A nanobody against a bacterial cupin domain

The surface covered by the nanobody combined aromatic and aliphatic side chains with several acidic ones, drawn from the target's strands and the loops around them. The target was a cupin type-2 domain-containing protein from Pseudomonadota. Every structure and binding outcome here came from computational prediction, and none from an assay.

Target sequence: MRSINISEKLALFSSHWDPHVVSDYNDNDVMVVKFKGEYPFHKHETTDDFFYVLEGEMIMDIEGKPSQVVKAGELFVVPKGVVHRPRAETEVKVLLIEPKGEPNSGDSDREPAPKPRI

Starting nanobody: QVQLQESGGGTVQPGGSLKLSCSAAPEDSLRGYNRGWFRQAPGQEREFVAGIFNFKGITYYADSVKGRFTISRDNAMNAVYLQMNSVKAEDTAVYYCAAAKDPGDIDKESNYDYWGQGTQVTVSS

Folding the sequences together gives this model.
Amino acid sequence: MRSINISEKLALFSSHWDPHVVSDYNDNDVMVVKFKGEYPFHKHETTDDFFYVLEGEMIMDIEGKPSQVVKAGELFVVPKGVVHRPRAETEVKVLLIEPKGEPNSGDSDREPAPKPRI
Amino acid sequence: QVQLQESGGGTVQPGGSLKLSCSAAPEDSLRGYNRGWFRQAPGQEREFVAGIFNFKGITYYADSVKGRFTISRDNAMNAVYLQMNSVKAEDTAVYYCAAAKDPGDIDKESNYDYWGQGTQVTVSS
Repeated sequence: MRSINISEKLALFSSHWDPHVVSDYNDNDVMVVKFKGEYPFHKHETTDDFFYVLEGEMIMDIEGKPSQVVKAGELFVVPKGVVHRPRAETEVKVLLIEPKGEPNSGDSDREPAPKPRI
Repeated sequence: QVQLQESGGGTVQPGGSLKLSCSAAPEDSLRGYNRGWFRQAPGQEREFVAGIFNFKGITYYADSVKGRFTISRDNAMNAVYLQMNSVKAEDTAVYYCAAAKDPGDIDKESNYDYWGQGTQVTVSS
């Protein structure tokens, strides 16, 4: 086993809204993603949503609550069932941790598609 | 050079099922794009059917197909599917897949950058 350099992994892709798996951790995927702009409001019924900001600044909009600014070096966890959306005015780089095998939103009868691994 | 290709169209009886596929070429193109299905019956405007965002996999459906159609994707194969169940005569149309770079209103044609050539679905008794 060897350490994983996140900056080197981030340099392998330029696409936005496109999470890439960089490691396993128990039954979770550890991923990195880049994005700019707004994602639609959504919720996850059975899982929390984990965001750790690596570079830049993310804004988390939460239904019925003030938006939260999440700066580089900060993390934010959206509890299951909470309607939210991430957004960024300039490109942000984020580390995600998600359970393996989670179905797509609204498709509980389907096996989840694997994410790209780098 | 980037192309989307639909397959799986054909004739199906009312109440039956059909699965459409959409692949992208060249290999690995449009990974990370949001994908949608639209349809057009003769003499009608093209209308939204279903869409899936890449980032968190959220799905959206037109009211006319909710509970009957399911959109899904296979990132390993870089493919998107439309499972059509309990089909009705009004589902007869040419079905198009499409891809959008940025998350936006997934049901608006203007948000999509790439379109397939279409595959015919005919529901007949």

Numbering ran sequentially along each chain, without an antibody scheme. The binder's CDR2 supplied most of the initial contacts: F55 lay against target W17, P19, V33, Y39 and L96, and K56 formed salt bridges with target D49 and E98. Each design was built on the best one so far, called the reference, beginning with this nanobody. Mutated positions always belonged to the binder.

The first design was G32A/N54Q/G57P/I58Y. G32 in CDR1 grazed target H16, W17 and D18, while N54 hydrogen-bonded to the W17 backbone. G57 brushed target Y39, N104 and S105, and I58 rested on Y39, H42 and S105. For this variant, predicted affinity declined sharply, and no reliable pose emerged. All four side chains had grown, and proline restricts the backbone, so crowding or a distorted CDR2 was plausible.

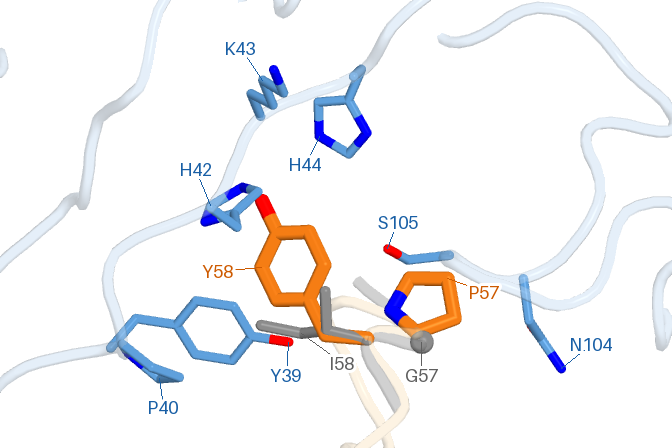
I58Y and G57P overlaid on the reference pose near target Y39, H42 and N104, with old side chains gray, new ones orange and target residues blue. These views use one predicted model apiece and draw its polar contacts as dashes; the discussion ignores those that don't recur across predictions.

In D28T/F53V/D107E/N111D, only F53 had a lasting contact, against target Y39 and P40. Relative to the reference, these mutations made a much poorer predicted binder, which could not be placed with confidence. Valine may have been too small to replace the ring, although the other mutations could have disturbed the loops.

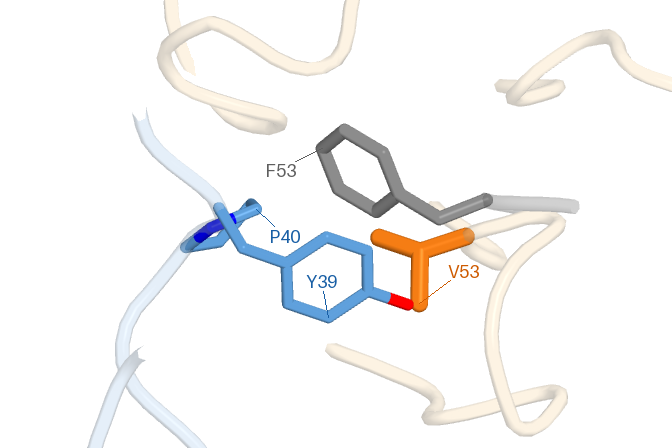
F53V beside target Y39 and P40.

G32S/F53Y changed the glycine near target D18 and the ring lying on Y39 and P40. With these mutations introduced, modelled binding improved, and the design became the reference. Y53 kept the ring's contacts, S32 settled against D18, and binder R31 reached target P116. Serine may have filled a small gap while tyrosine preserved the aromatic packing, but their contributions were not separated.

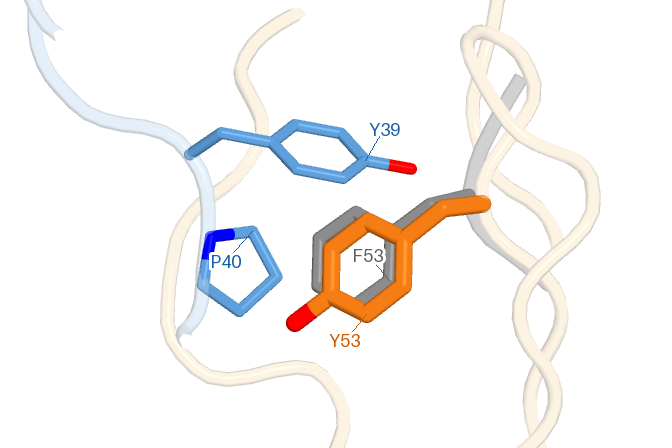
F53Y beside target Y39 and P40.

Y53K/K56N replaced the ring on target Y39 and P40 and the lysine that touched Y39, H44 and F51 and paired with D49 and E98. This variant was expected to bind far more weakly than the reference, and it had no credible pose. Asparagine is short and neutral, so loss of the salt bridges, together with the ring, was a likely cause.

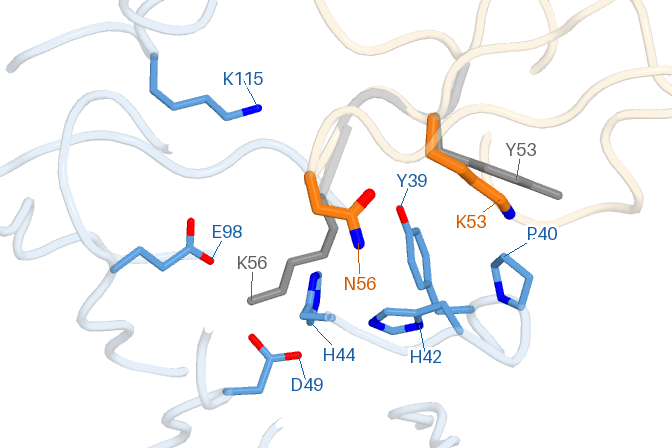
K56N and Y53K overlaid on the reference pose near target Y39, P40, D49 and E98.

R31K/P103I altered an arginine that paired with target D18 and touched P116, and a CDR3 proline seated on W17 and Y39. Computed affinity fell steeply. The pose moved and K31 held no steady contact, although I103 touched W17, E38 and Y39. Keeping the positive charge did not preserve arginine's contacts, and the proline may have been needed to shape CDR3.

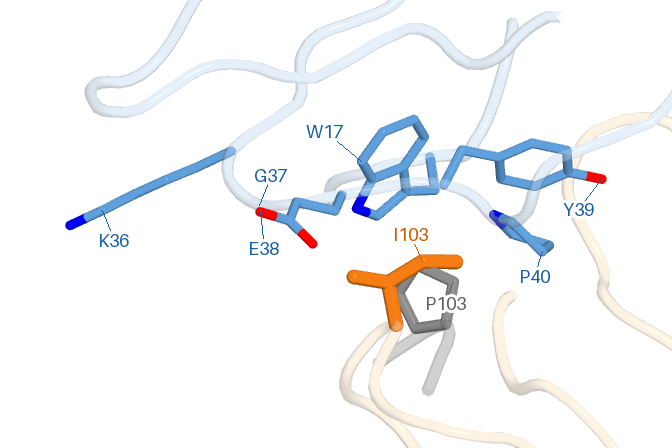
P103I beside target W17, E38 and Y39.

Y53E/P103L changed two residues flanking target Y39, with Y53 also touching P40 and P103 touching W17. The pair made the nanobody a much poorer binder in the prediction. E53 hydrogen-bonded to Y39 but left P40, and L103 retained the proline's partners. Binder F55 gained a backbone hydrogen bond to target K115, while R31 lost D18 and P116. The new polar contacts apparently could not make up for these losses.

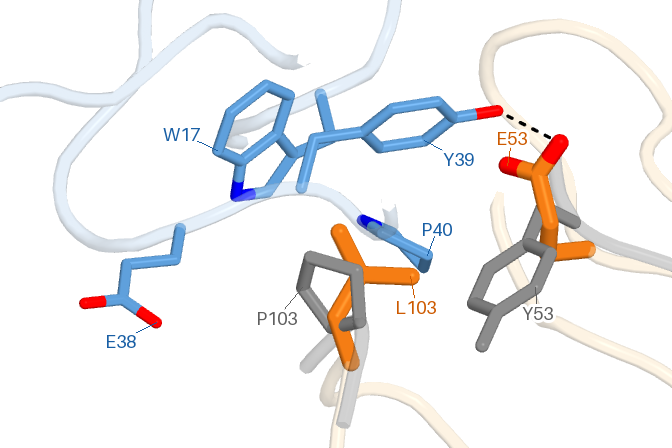
P103L and Y53E near target W17, Y39 and P40.

S29A/Y60M/I106L/S110E removed just one direct contact, the hydrogen bond from Y60 to the backbone of target F41. Once these mutations were introduced, predicted binding strengthened, and all four passed into the new reference. None of the new residues touched the target steadily, but the pose shifted, binder N54 gained a hydrogen bond to target D18, and K56 packed against E98. The benefit was probably indirect and could not be assigned to one mutation.

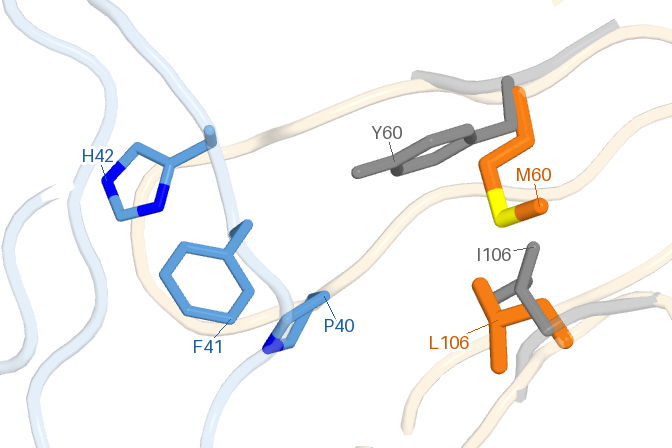
Y60M and I106L with target P40, F41 and H42.

R31L/Y53S/F55L/P103F replaced R31 on target P116, Y53 on Y39 and P40, F55 in its hydrophobic cluster, and P103 on W17 and Y39. Far weaker binding was expected of this variant, and its placement was uncertain. Shrinking two CDR2 rings while enlarging the proline probably spoiled the fit around Y39.

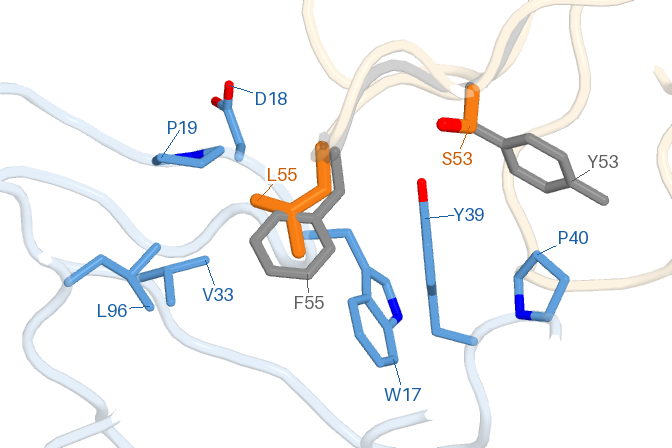
F55L and Y53S overlaid on the reference pose near target W17, Y39, P40 and L96.

F55Y/P103K changed two residues that shared target W17 and Y39, with F55 also reaching P19, V33 and L96. Modelled affinity dropped greatly, and no dependable pose was found. Both mutations brought polar groups to largely nonpolar contacts, where shedding water may have been costly.

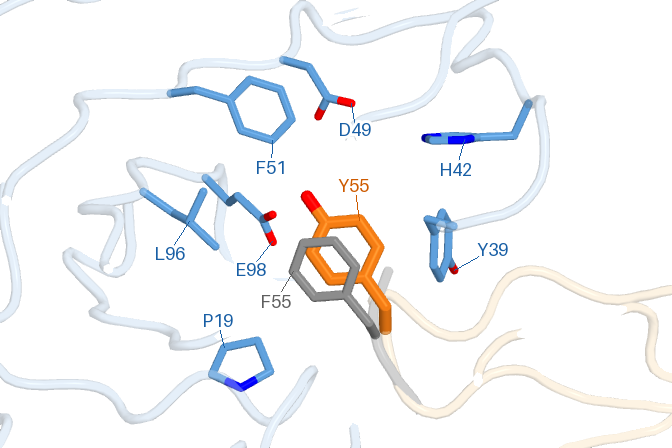
F55Y overlaid on the reference pose near target P19, Y39, F51 and L96.

S32G/P103I removed the serine against target D18 and the proline against W17 and Y39. Relative to the reference, the result was a far poorer predicted binder. G32 only grazed D18, while I103 kept both of the proline's partners. The pose shifted, and binder R31 and K56 lost their packing on target P116 and E98, respectively. Both P103I designs had changed pose, suggesting that proline's rigidity mattered.

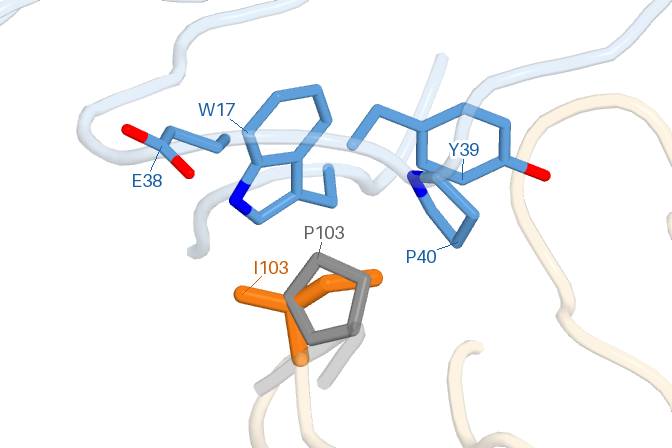
P103I near target W17, Y39 and P40.

Y53F/N54D/F55M/K56R rewrote four consecutive CDR2 residues. These had provided packing on target Y39 and P40, hydrogen bonds to W17 and D18, the contacts around V33 and L96, and the salt bridges to D49 and E98. With all four introduced, computed binding weakened drastically and the pose was left unresolved. Aspartate may have been repelled by D18, while methionine and arginine may have fitted poorly despite preserving hydrophobicity and charge.

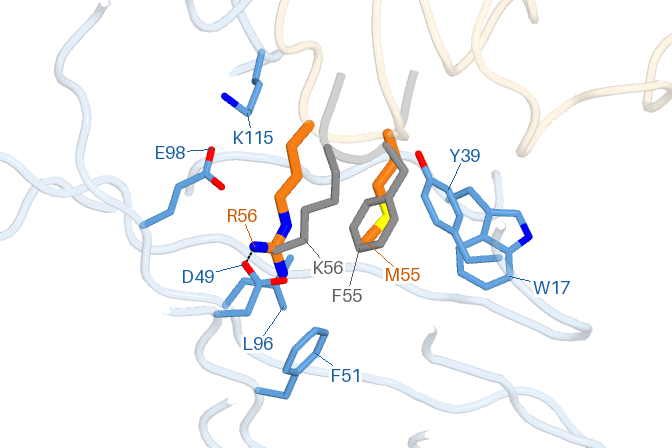
K56R and F55M near target W17, Y39, D49 and E98.

R31Q/G57D replaced the arginine on target P116 and the glycine skimming Y39. This design was expected to bind much less tightly. Q31 made no lasting contact, though D57 formed a salt bridge with target K115. Binder K56 exchanged packing on target E98 for F51, and backbone hydrogen bonds rearranged along CDR2. The added salt bridge may have come at the expense of a loop shape that favored glycine.

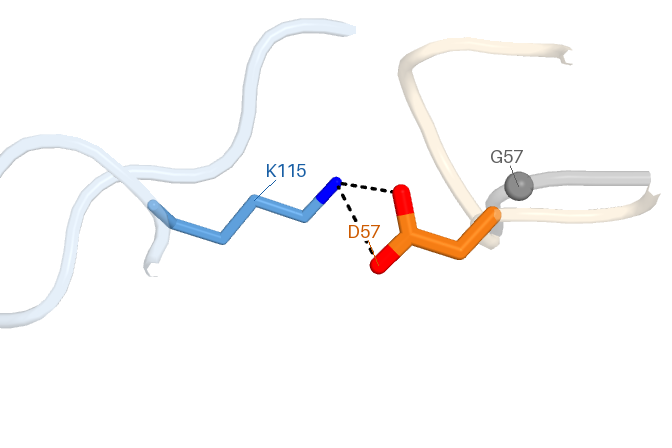
G57D beside target K115.

Y53F/I58V trimmed a hydroxyl from the ring on target Y39 and P40, and a methyl from the residue on Y39 and H42. Predicted affinity declined. Both new residues kept their partners, but binder N54 lost its hydrogen bond to target D18. The smaller side chains may have supported CDR2 less well.

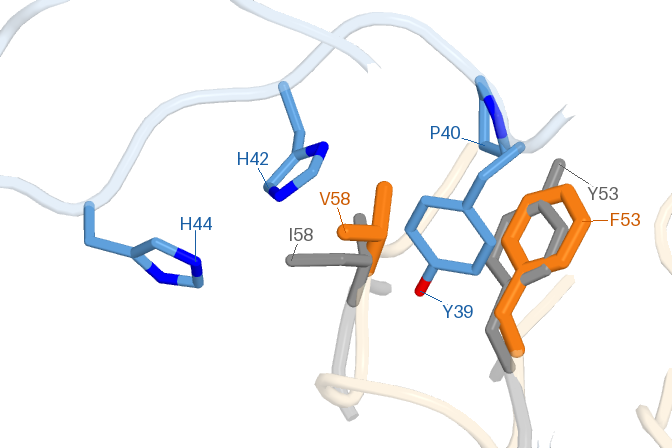
I58V and Y53F near target Y39, P40 and H42.

N54T/K56N replaced the asparagine bonded to target W17 and D18 and the lysine paired with D49 and E98. These mutations made a much poorer binder in the model. In a shifted pose, T54 bonded through its backbone to target K115, and N56 hydrogen-bonded to Y39 and H42. Binder R31 lost target P116, and I58 lost Y39. Neutral hydrogen bonds seemed an inadequate substitute for the salt bridges.

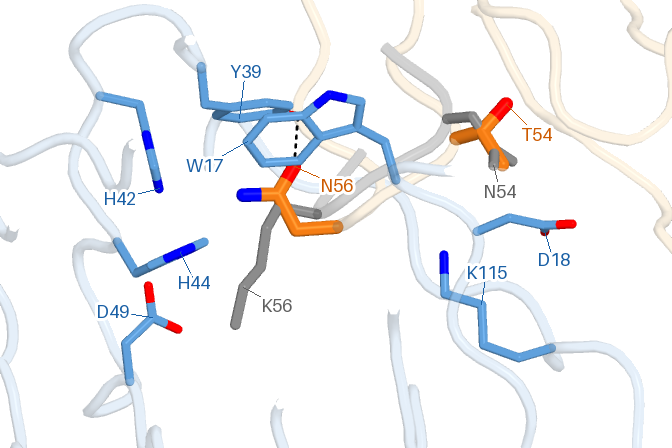
K56N and N54T near target W17, D18, H42 and D49.

Y53F/G57A changed the tyrosine on target Y39 and P40 and the glycine at the edge of Y39. With this pair introduced, predicted binding weakened. F53 kept its contacts and A57 touched target N104. As in the G57D design, the backbone hydrogen bond to Y39 passed from binder F55 to K56, which lost its packing on E98. Even a methyl at 57 may therefore have disturbed the loop.

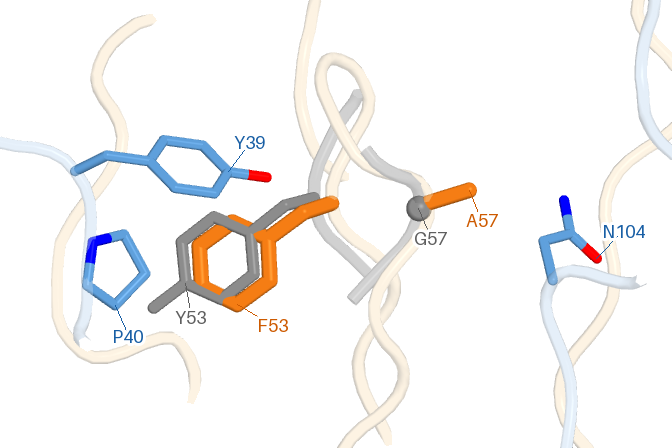
Y53F and G57A near target Y39, P40 and N104.

S32N/Y53F/M60Y/L106I altered the serine on target D18, the tyrosine on Y39 and P40, and two residues without steady contacts. The variant was expected to bind more weakly than the reference. N32 and F53 kept the same partners, and Y60 and I106 found none. Binder N54 lost its bond to target D18, and F55 lost V33. Every Y53F design had fared worse, hinting that the hydroxyl helped, although the contacts did not show how and the mutation never appeared alone.

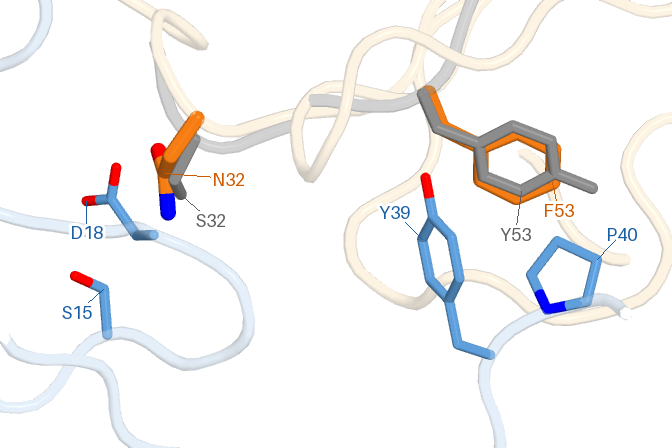
Y53F and S32N near target D18, Y39 and P40.

R31Q/F55Y changed the arginine on target P116 and the phenylalanine among W17, P19, V33, Y39 and L96. Computed affinity decreased. Q31 again had no steady partner, Y55 no longer touched V33 or L96, and binder K56 lost its packing on Y39. The hydroxyl probably suited this nonpolar recess poorly. The decline was smaller than with F55Y/P103K or R31Q/G57D, suggesting that P103K and G57D carried costs of their own.

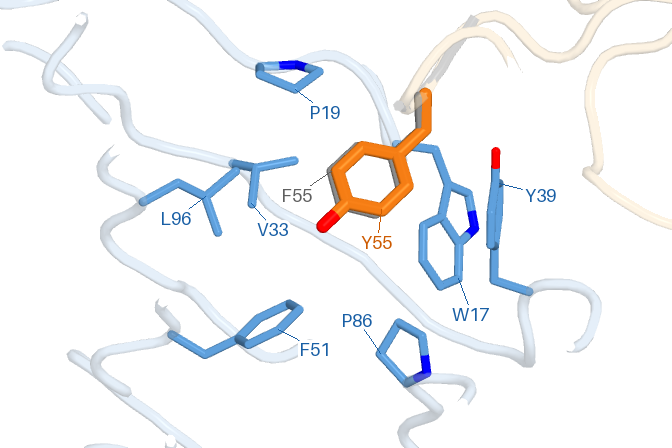
F55Y among target W17, P19, V33, Y39 and L96.

The best design overall combined G32S/F53Y with S29A/Y60M/I106L/S110E. It was predicted to bind far better than the starting nanobody, though its interface was modelled with only moderate confidence.

Final nanobody: QVQLQESGGGTVQPGGSLKLSCSAAPEDALRSYNRGWFRQAPGQEREFVAGIYNFKGITMYADSVKGRFTISRDNAMNAVYLQMNSVKAEDTAVYYCAAAKDPGDLDKEENYDYWGQGTQVTVSS

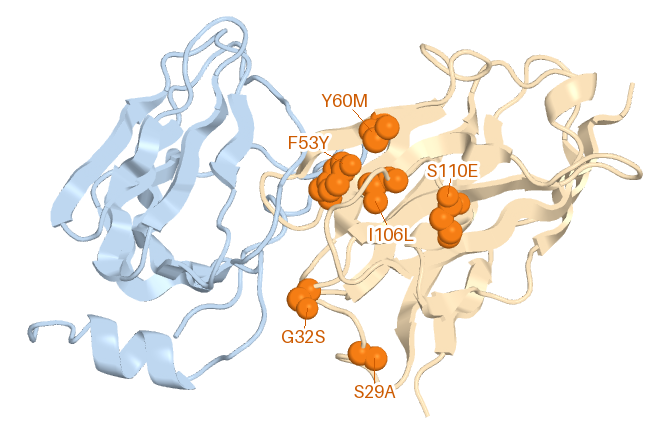
The final complex, with the target pale blue, the binder pale orange and side chains that differ from the start shown as orange spheres.

The predictions favored an interface carried by CDR2 and arranged around target Y39. On the binder, they favored an aromatic ring at 53, probably tyrosine, against Y39 and P40, and asparagine at 54 to bond with W17 and D18. They also favored phenylalanine at 55 reaching V33 and L96, lysine at 56 for D49 and E98, glycine at 57, and isoleucine at 58 against Y39 and H42. Support came from binder R31 on target P116, a small serine at 32 on D18, and P103 on W17 and Y39. In the framework, D74 paired with target R110 and N75 touched A113, though neither was varied.

Because mutations always came in groups, these preferences remained inferences. The predictions argued against losing the ring at 53 or the charge at 56, adding polarity at 55, placing a side chain at 57, and replacing R31 or P103. They left more room for change at loop positions with little or no target contact, provided the central contacts stayed in place.